# Mutating a minibinder against a MarR-type helix-turn-helix protein

The surface this binder covers is mostly helical, with a stretch of loop alongside, and it mixes hydrophobic side chains with acidic and basic ones. It belongs to the target, an HTH marR-type domain-containing protein. The binder is a helical miniprotein of 68 residues.

Target sequence: MTREDVFFELMETIYELSRKTSSYESVPRKYGTEDELYMVEAHTINLIGNLVQTNTSELSKLTNKTKGAISQMVDKLIKKELVVKYKNPDDNREVIIELTEKGKTVYEFHKELDKVEYARFLNQLDEFTTEDFQRYIQISSIIIRGIREGN

Starting binder sequence: MISLEELKEKIKNAKSVEELEALSEIAKAYISYFLNSPYTKENDKKYKYAVELLGLAIRFAMELKAKQ

Backbone model:
């Protein structure tokens, strides 16, 4: 097999992974409460929980999403009673975002489930080294930047 | 190891956070077992059931903590 043949196969594998990830993300699921959440909503709750208290600007930076997209996401989570938003009593120009007790249940569930699922993948990948993972990240990052630049 | 149905009953009847945390570990052991099992429709159903039980145990533990 030529270098080009192997690269073509690499690209086909990346496309298949993307299709599977998108398919998985398109189905809402329960994350420890009766609410159905999309994967992006559960990820946002995880991020808010890790920060304990945050704001729209910080979430926008960390996710590479616009402040408008973040605001819409946060509003949906507030309607599900997973998140609260309130003015900082010490600085009324700052709006604080944090998890409710119900939101903390989702956060803890997501963390515990991730521990089990990531351990399974790491076990299946035990023949690969840290350097192998780092090489995959380097290759994937270059490809991602090419796609986003309009090619 | 207790069955998934017995695990459910123990979670529903648990009286402490410590008990629910121990039951959560059993649920995670089931999740790990089914993740490493052949991918079949039956094993997928059991996997999803074990995931639901983990969620139940965590929710009940959080509810007990809130009552303290």
């Amino acid at each position: 097999m030529t270098r080009e043949d192997v690269f073509f196969e690499l690209m086909e594998t990346i496309y298949e992974l993307s299709r599977k990830t998108s398919s998985y993300e398109s189905v809402p699921r329960k994350y420890g409460t009766e609410d159905e959440l999309y994967m992006v909503e559960a990820h946002t709750i995880n991020l808010i929980g890790n920060l304990v208290q945050t704001n729209t600007s910080e979430l926008s930076k960390l996710t590479n999403k616009t402040k408008g997209a973040i605001s819409q996401m946060v509003d949906k989570l507030i309607k599900k009673e997973l998140v609260v938003k309130y003015k900082n009593p010490d600085d009324n120009r700052e709006v604080i975002i944090e998890l409710t007790e119900k939101g903390k249940t989702v956060y803890e569930f997501h963390k515990e489930l991730d521990k089990v699922e990531y351990a399974r993948f790491l076990n299946q990948l035990d023949e690969f080294t840290t350097e192998d993972f780092q090489r995959y990240i380097q290759i994937s990052s270059i490809i991602i930047r090419g796609i986003r630049e309009g090619n | 190891m207790i069955s998934l149905e017995e695990l459910k009953e123990k979670i529903k009847n648990a009286k402490s956070v410590e008990e629910l945390e121990a039951l959560s570990e059993i649920a995670k052991a089931y999740i790990s077992y089914f993740l490493n099992s052949p991918y079949t429709k039956e094993n997928d159903k059991k996997y999803k059931y074990a995931v639901e039980l983990l969620g139940l145990a965590i929710r009940f533990a959080m509810e007990l903590k809130a009552k303290q």

All structures and binding effects described here come from computation rather than measurement. Each trial mutates the incumbent, meaning the best design so far. Target residues are always marked as such, and all others are the binder's.

## Trial 1: Y47S/R59S

Problem: On helix 3, Y47 hydrogen-bonds to target E117, while R59 forms a salt bridge with target E34 and rests against target T105. Does Y47S/R59S improve predicted binding, or is it a liability?

Solution: It's a liability, and the starting design stays. The variant cannot be placed reliably on the target. Serine is probably too short to reach either glutamate, though the two losses cannot be weighed separately.

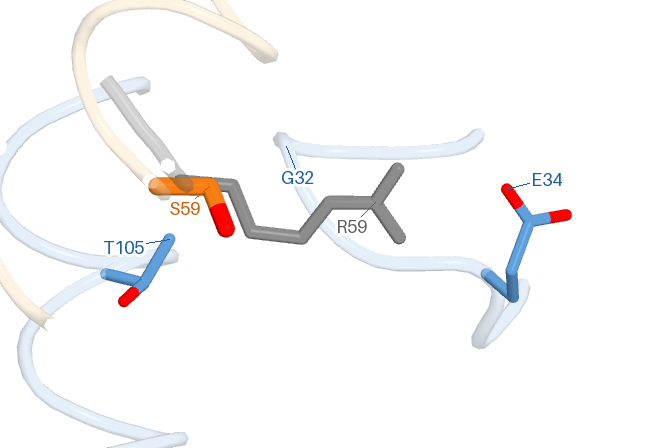
R59S near target G32, E34 and T105, with the old side chain in gray, the new one in orange and target residues in blue. Throughout, dashed lines are the polar contacts of just the one model drawn; only those that persist from model to model count as bonds in the text.

## Trial 2: I31W/L35I

Problem: On helix 2, I31 lies against target L113 and V116. L35 contacts target E117 and R120, and its backbone hydrogen-bonds to that arginine. How is I31W/L35I predicted to fare against the incumbent?

Solution: It fares far worse and is dropped. No trustworthy binding geometry emerges. A bulky tryptophan may crowd the target helix, and isoleucine, which branches nearer the backbone, may fit poorly in leucine's place.

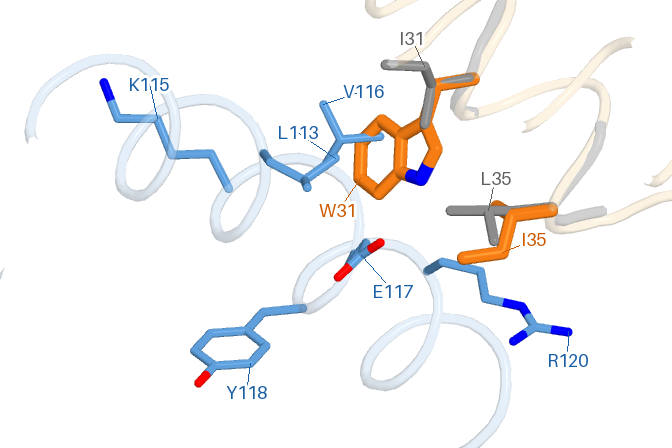
I31W/L35I laid onto the incumbent's pose, beside target L113, V116, E117 and R120.

## Trial 3: N13Q/S32T

Problem: N13, on helix 1, has no lasting contact with the target, and S32, on helix 2, only grazes target V116. How would you rate N13Q/S32T for predicted binding: helps, hurts, or neutral?

Solution: Neutral, so neither mutation is kept. Q13 remains uninvolved and T32 still just brushes target V116. These conservative changes seem to leave the interface much as it is.

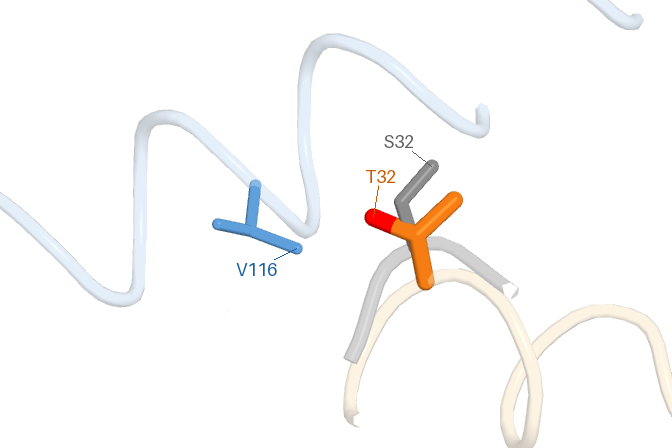
S32T beside target V116.

## Trial 4: S32I/V51K

Problem: S32 sits at the fringe of target V116, and V51, on helix 3, meets target F109 and L113. If you try S32I/V51K, what outcome for binding do you anticipate?

Solution: A predicted decline, and the incumbent stands. The variant's position on the target is uncertain. A plausible cause is the cost of burying lysine's charge against two hydrophobic side chains, although S32I may contribute.

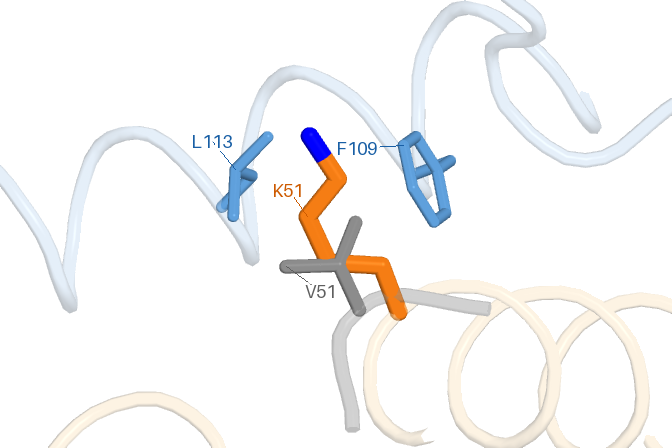
V51K with target F109 and L113.

## Trial 5: G55A/I58L

Problem: On helix 3, G55 lightly touches target G32 and F109, while I58 nestles against target E108, F109 and E112. Is modelled binding worse or better with G55A/I58L?

Solution: Far worse, and the pair is discarded. With no dependable pose, the reason is conjecture: alanine's methyl group may lack room near target F109, or leucine's different branching may disturb the packing beside it.

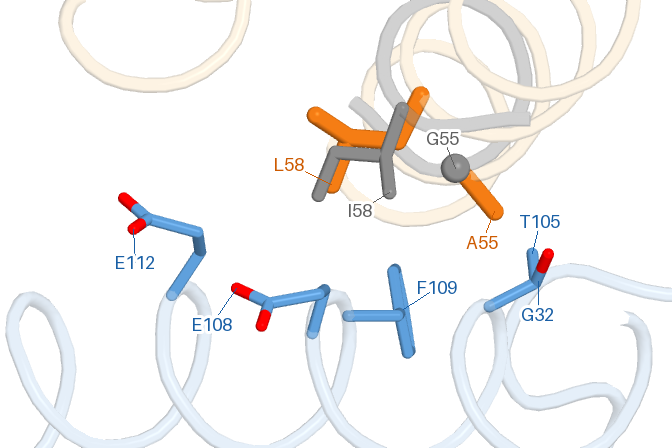
G55A/I58L among target G32, E108, F109 and E112.

## Trial 6: I31M/L35Y

Problem: I31 contacts target L113 and V116, and L35 contacts target E117 and R120. Is I31M/L35Y expected to improve binding, or is it a liability?

Solution: It's a liability, leaving the starting design in place. No convincing bound arrangement is found. Methionine is flexible, so the rigid tyrosine ring seems the likelier misfit, but this trial does not separate them.

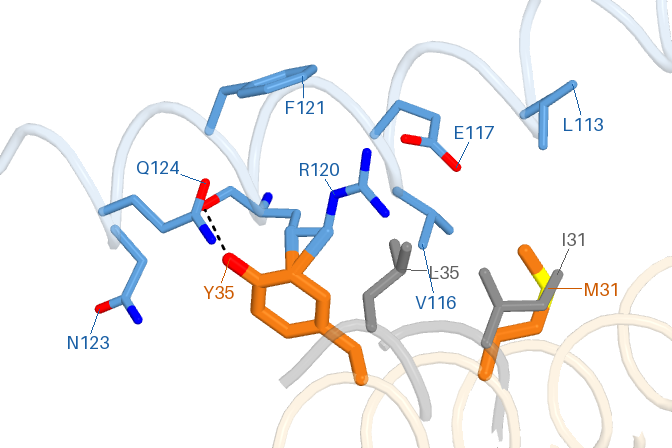
I31M/L35Y along target L113, V116, E117, R120 and Q124.

## Trial 7: A61K

Problem: A61, on helix 3, makes no consistent contact with the target. How does A61K fare in predicted binding compared with the incumbent?

Solution: It fares better, and A61K is carried forward. K61 makes no consistent contact either, so the contacts do not explain the gain. Longer-range attraction to acidic residues such as target E108 is one possibility. Elsewhere, V51 loses touch with target L113.

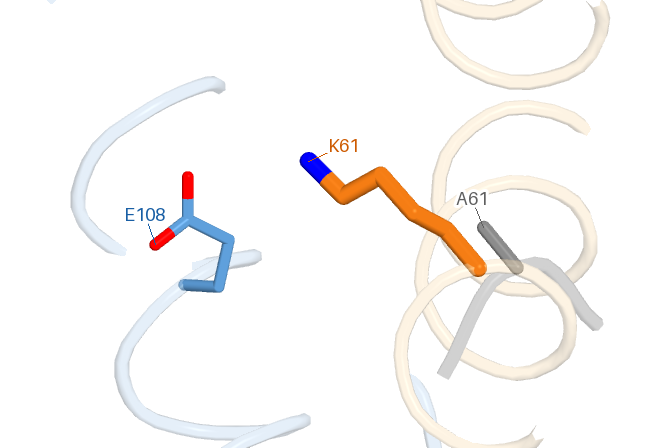
A61K with target E108.

## Trial 8: S24L/I58V

Problem: S24, on helix 2, has no regular partner on the target, while I58 meets target E108, F109 and E112. In the prediction, does S24L/I58V help, hurt, or stay neutral?

Solution: It helps, and both mutations join the incumbent. L24 now leans on target E112, while the smaller V58 gives up that residue and keeps target E108 and F109. L54 gains contact with target E112 and L113. The two helices may share the surface more snugly, with leucine covering the glutamate's hydrocarbon stem, but neither mutation can be credited alone.

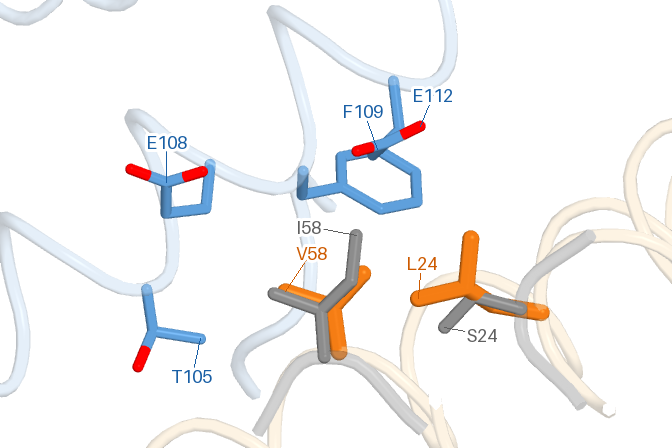
S24L/I58V around target T105, E108, F109 and E112.

## Trial 9: I31M/L64A

Problem: I31 rests on target L113 and V116, whereas L64, on helix 3, does not engage the target. What would you expect I31M/L64A to do to binding?

Solution: Essentially no change is predicted, and the pair is not adopted. M31 retains target V116, but both it and L54 lose target L113. Methionine appears tolerable here, which adds to the suspicion of L35Y in trial 6.

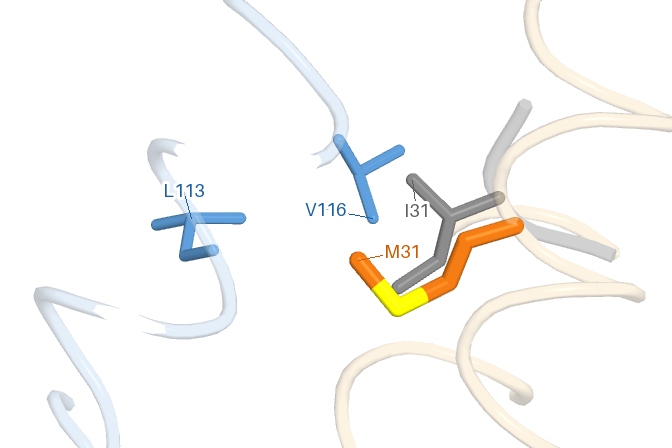
I31M beside target L113 and V116.

## Trial 10: E25K/R59L

Problem: E25, on helix 2, lies near the like charge of target E112. In this incumbent, R59 contacts target T105. Is computed binding worse or better with E25K/R59L?

Solution: Worse, so the incumbent holds. K25 removes the like-charge pairing but finds no partner, L59 still touches target T105, and K28 slips off target V116. Losing arginine's positive charge near target E34 may outweigh any relief at position 25, even though this incumbent shows no steady salt bridge there.

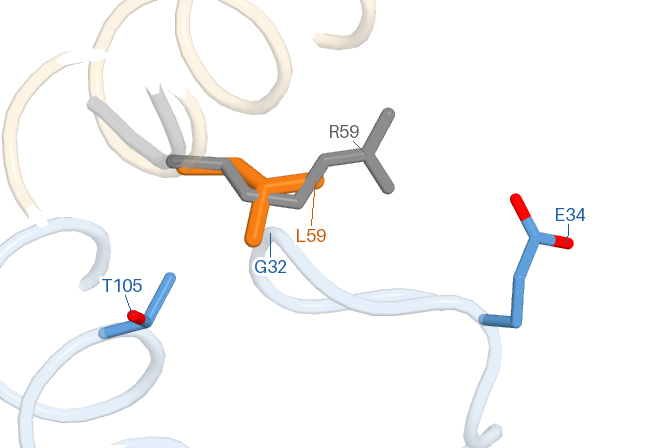
R59L near target G32, E34 and T105.

## Trial 11: K28R/M62V

Problem: K28, on helix 2, forms a salt bridge with target E112, touches target V116 and lies near the positive target K115. M62, on helix 3, covers target K104, T105 and E108. Does K28R/M62V improve predicted binding, or is it a liability?

Solution: Neither; it's neutral and is left behind. R28 preserves the salt bridge and lies along target K115 and V116. V62 meets target E101, K104 and E108, while V58 picks up target T105. The like-charge pairing at E25 disappears, but others appear at E21 and E63. These exchanges seem to cancel out.

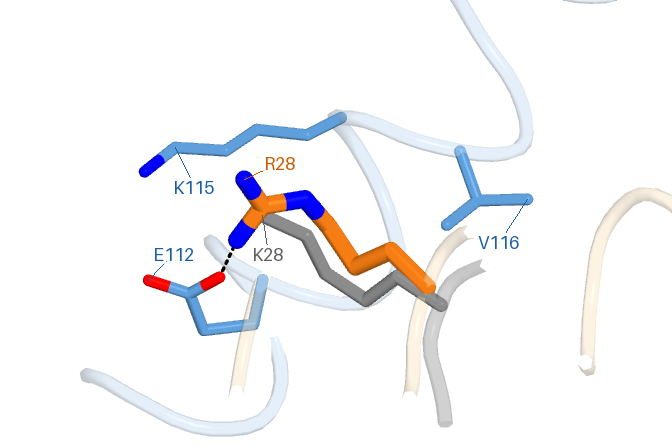
K28R with target E112, K115 and V116.

## Trial 12: I31N/Y47N

Problem: I31 touches target L113 and V116, and Y47 hydrogen-bonds to target E117. How is I31N/Y47N expected to fare relative to the incumbent?

Solution: It fares worse and is set aside. N31 keeps only target V116, and N47 no longer reaches the target. V51 regains target L113, but L54 loses target E112 and L113. A polar amide probably suits the hydrophobic patch poorly, and removing the tyrosine may add to the cost.

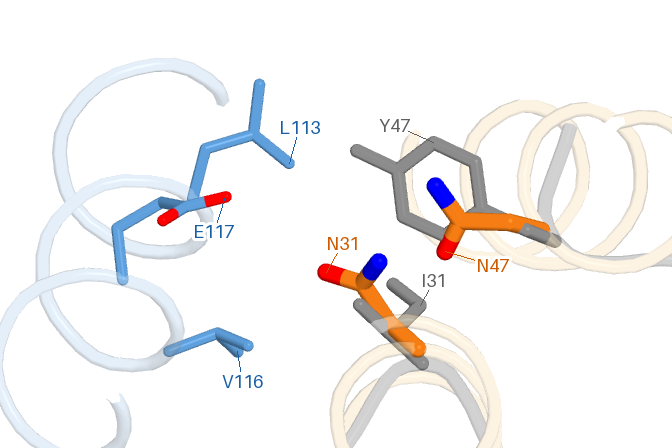
I31N/Y47N with target L113, V116 and E117.

## Trial 13: Y39Q/V51W

Problem: Y39 sits in a loop with no persistent target contact, and V51 touches only target F109. What is your rating of Y39Q/V51W for modelled binding: helps, hurts, or neutral?

Solution: Helps, and both mutations are kept. Q39 stays uninvolved, but W51 spreads across target R29, F109 and L113 and hydrogen-bonds to the backbone of target K30. R59 recovers its salt bridge with target E34, while I31 and L54 lose target L113. Tryptophan likely suits this spot because its broad ring spans the target's helix and loop and also carries a hydrogen-bond donor, though its effect is not isolated from Y39Q.

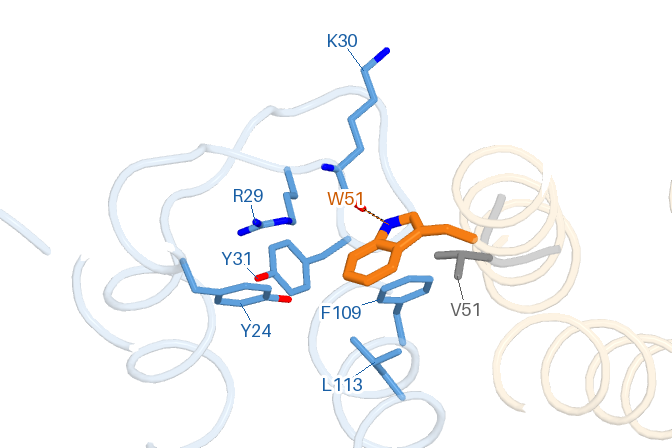
V51W among target R29, K30, Y31, F109 and L113.

## Trial 14: K46N/W51V

Problem: K46, on helix 3, has no stable target contact, while W51 engages target R29, K30, F109 and L113. What outcome for binding do you anticipate from K46N/W51V?

Solution: A computed decline, so W51 stays. V51 reaches only target F109. I31 and L54 return to target L113, and Y47 hydrogen-bonds to target E117, apparently without making up the loss. K46N is a second variable, but the reversal strengthens the case for tryptophan.

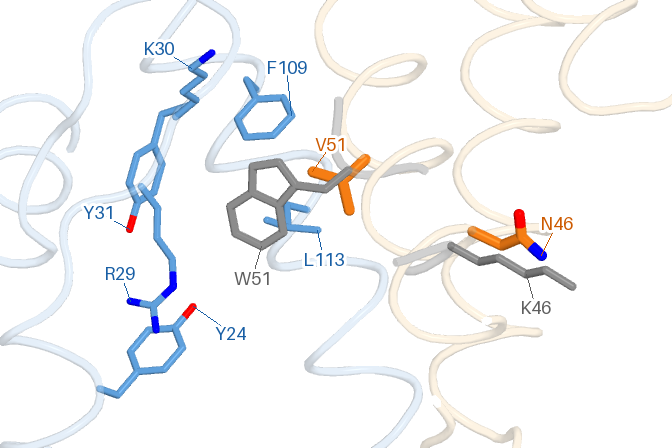
K46N/W51V with target R29, K30, Y31, F109 and L113.

## Trial 15: L24R/A66N

Problem: L24 rests against target E112, and A66, near the end of helix 3, has no regular target partner. Is predicted binding worse or better with L24R/A66N?

Solution: Far worse, and the incumbent remains. The variant has no well-defined placement, so there is no evidence of a salt bridge from R24. Arginine may sacrifice leucine's packing and crowd K28, which already pairs with target E112. Asparagine, a poor helix former, could also contribute.

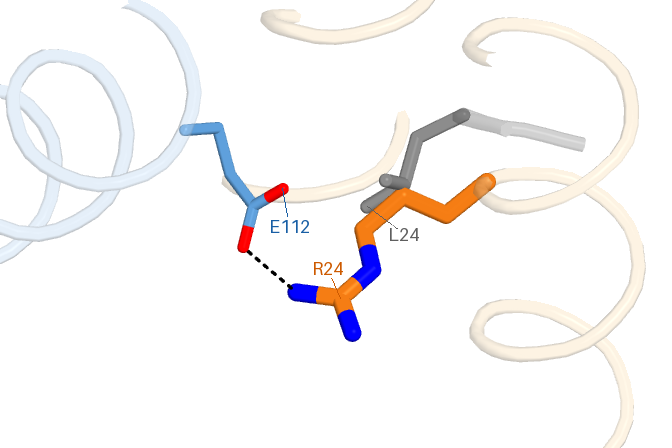
L24R beside target E112.

## Trial 16: I31M/K45E

Problem: I31 now only skims target V116, and K45, on helix 3, makes no sustained target contact. Does I31M/K45E improve computed binding, or is it a liability?

Solution: It improves predicted binding and becomes the incumbent. M31 just brushes target L113 and V116, and E45 has no target partner, so the contacts offer little explanation. Since I31M is part of a neutral pair in trial 9, the gain could reflect either K45E or methionine's changed surroundings with W51 present.

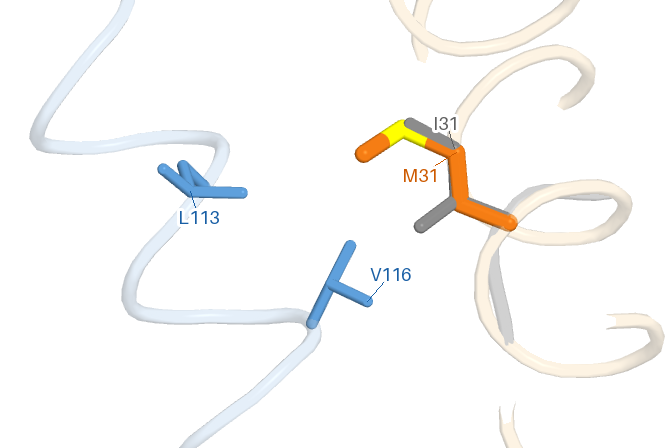
I31M with target L113 and V116.

## Trial 17: S3T/N13Q

Problem: Neither S3, in a loop near the binder's N terminus, nor N13, on helix 1, holds a contact with the target. How does S3T/N13Q fare against the incumbent in the prediction?

Solution: It fares about equally and is not taken up. T3 and Q13 also stay out of the interface, where such mild polar swaps presumably matter little.

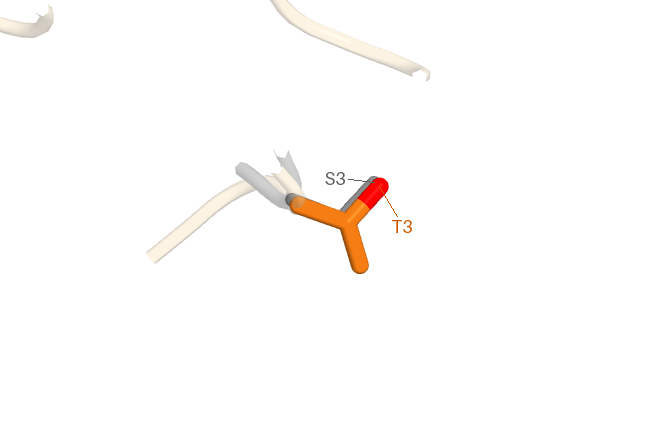
S3T, with no target residue near enough to be drawn.

## Trial 18: E25M/L54Y

Problem: E25 remains near the negative target E112, and L54, on helix 3, fits against target F109 and E112. How do you rate E25M/L54Y for expected binding: helps, hurts, or neutral?

Solution: Hurts, by a large margin, and the pair is rejected. M25 finds no partner. Y54 touches target F109 and hydrogen-bonds to its backbone, and N36 gains contact with target R120. However, positions 24, 28 and 54 all lose their packing against target E112. The larger ring may wedge this region apart, costing more than a new hydrogen bond returns, although E25M may share the blame.

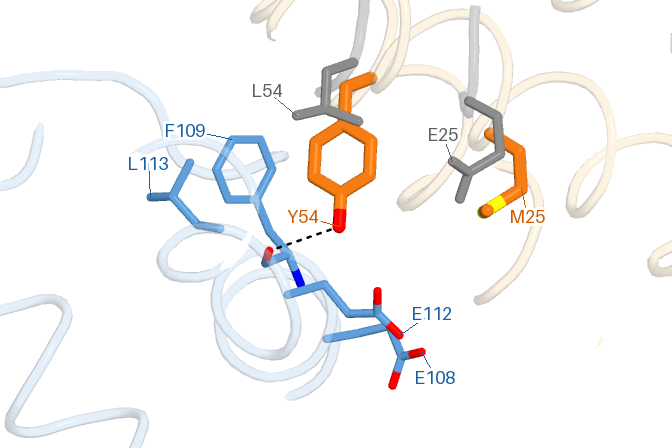
E25M/L54Y around target E108, F109, E112 and L113.

## The final design

The overall best design is the incumbent from trial 16, carrying S24L/I31M/Y39Q/K45E/V51W/I58V/A61K. It is predicted to bind far better than the starting design, and its interface is modelled with confidence.

Final binder sequence: MISLEELKEKIKNAKSVEELEALLEIAKAYMSYFLNSPQTKENDEKYKYAWELLGLAVRFKMELKAKQ

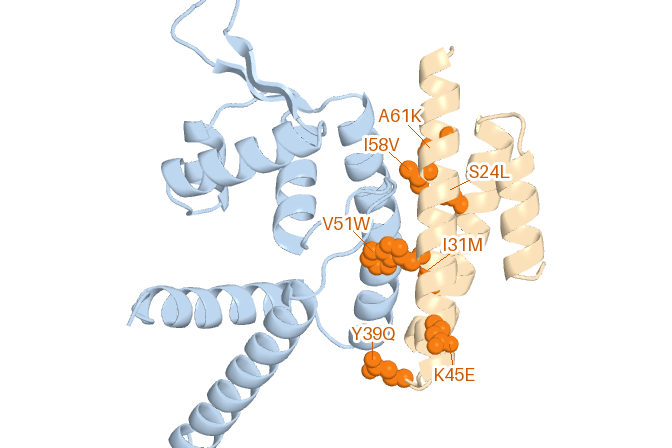
The whole final complex, with the target in pale blue, the binder in pale orange and side chains that differ from the start as orange spheres.

## What does this target want from a binder?

On helix 3, the predictions favor hydrophobic side chains of particular sizes around target F109. Tryptophan at 51 covers target R29, Y31, F109 and L113 and hydrogen-bonds to the backbone of target K30, with leucine at 54 and a compact valine at 58 alongside. Arginine at 59 pairs with target E34, and methionine at 62 covers target K104, T105 and E108.

On helix 2, they favor leucine at 24 and a positive side chain at 28, both against target E112, and leucine at 35 against target R120. Position 31 accepts isoleucine or methionine. Outside the steady contacts, lysine at 61 on helix 3 is also favored.

The predictions argue against lysine at 51, arginine at 24, tryptophan or asparagine at 31, and tyrosine at 54. They also disfavor G55A/I58L and the replacements tried for L35, Y47 and R59. Each of these warnings comes from a paired mutation, so it is firmer for the pair than for either member.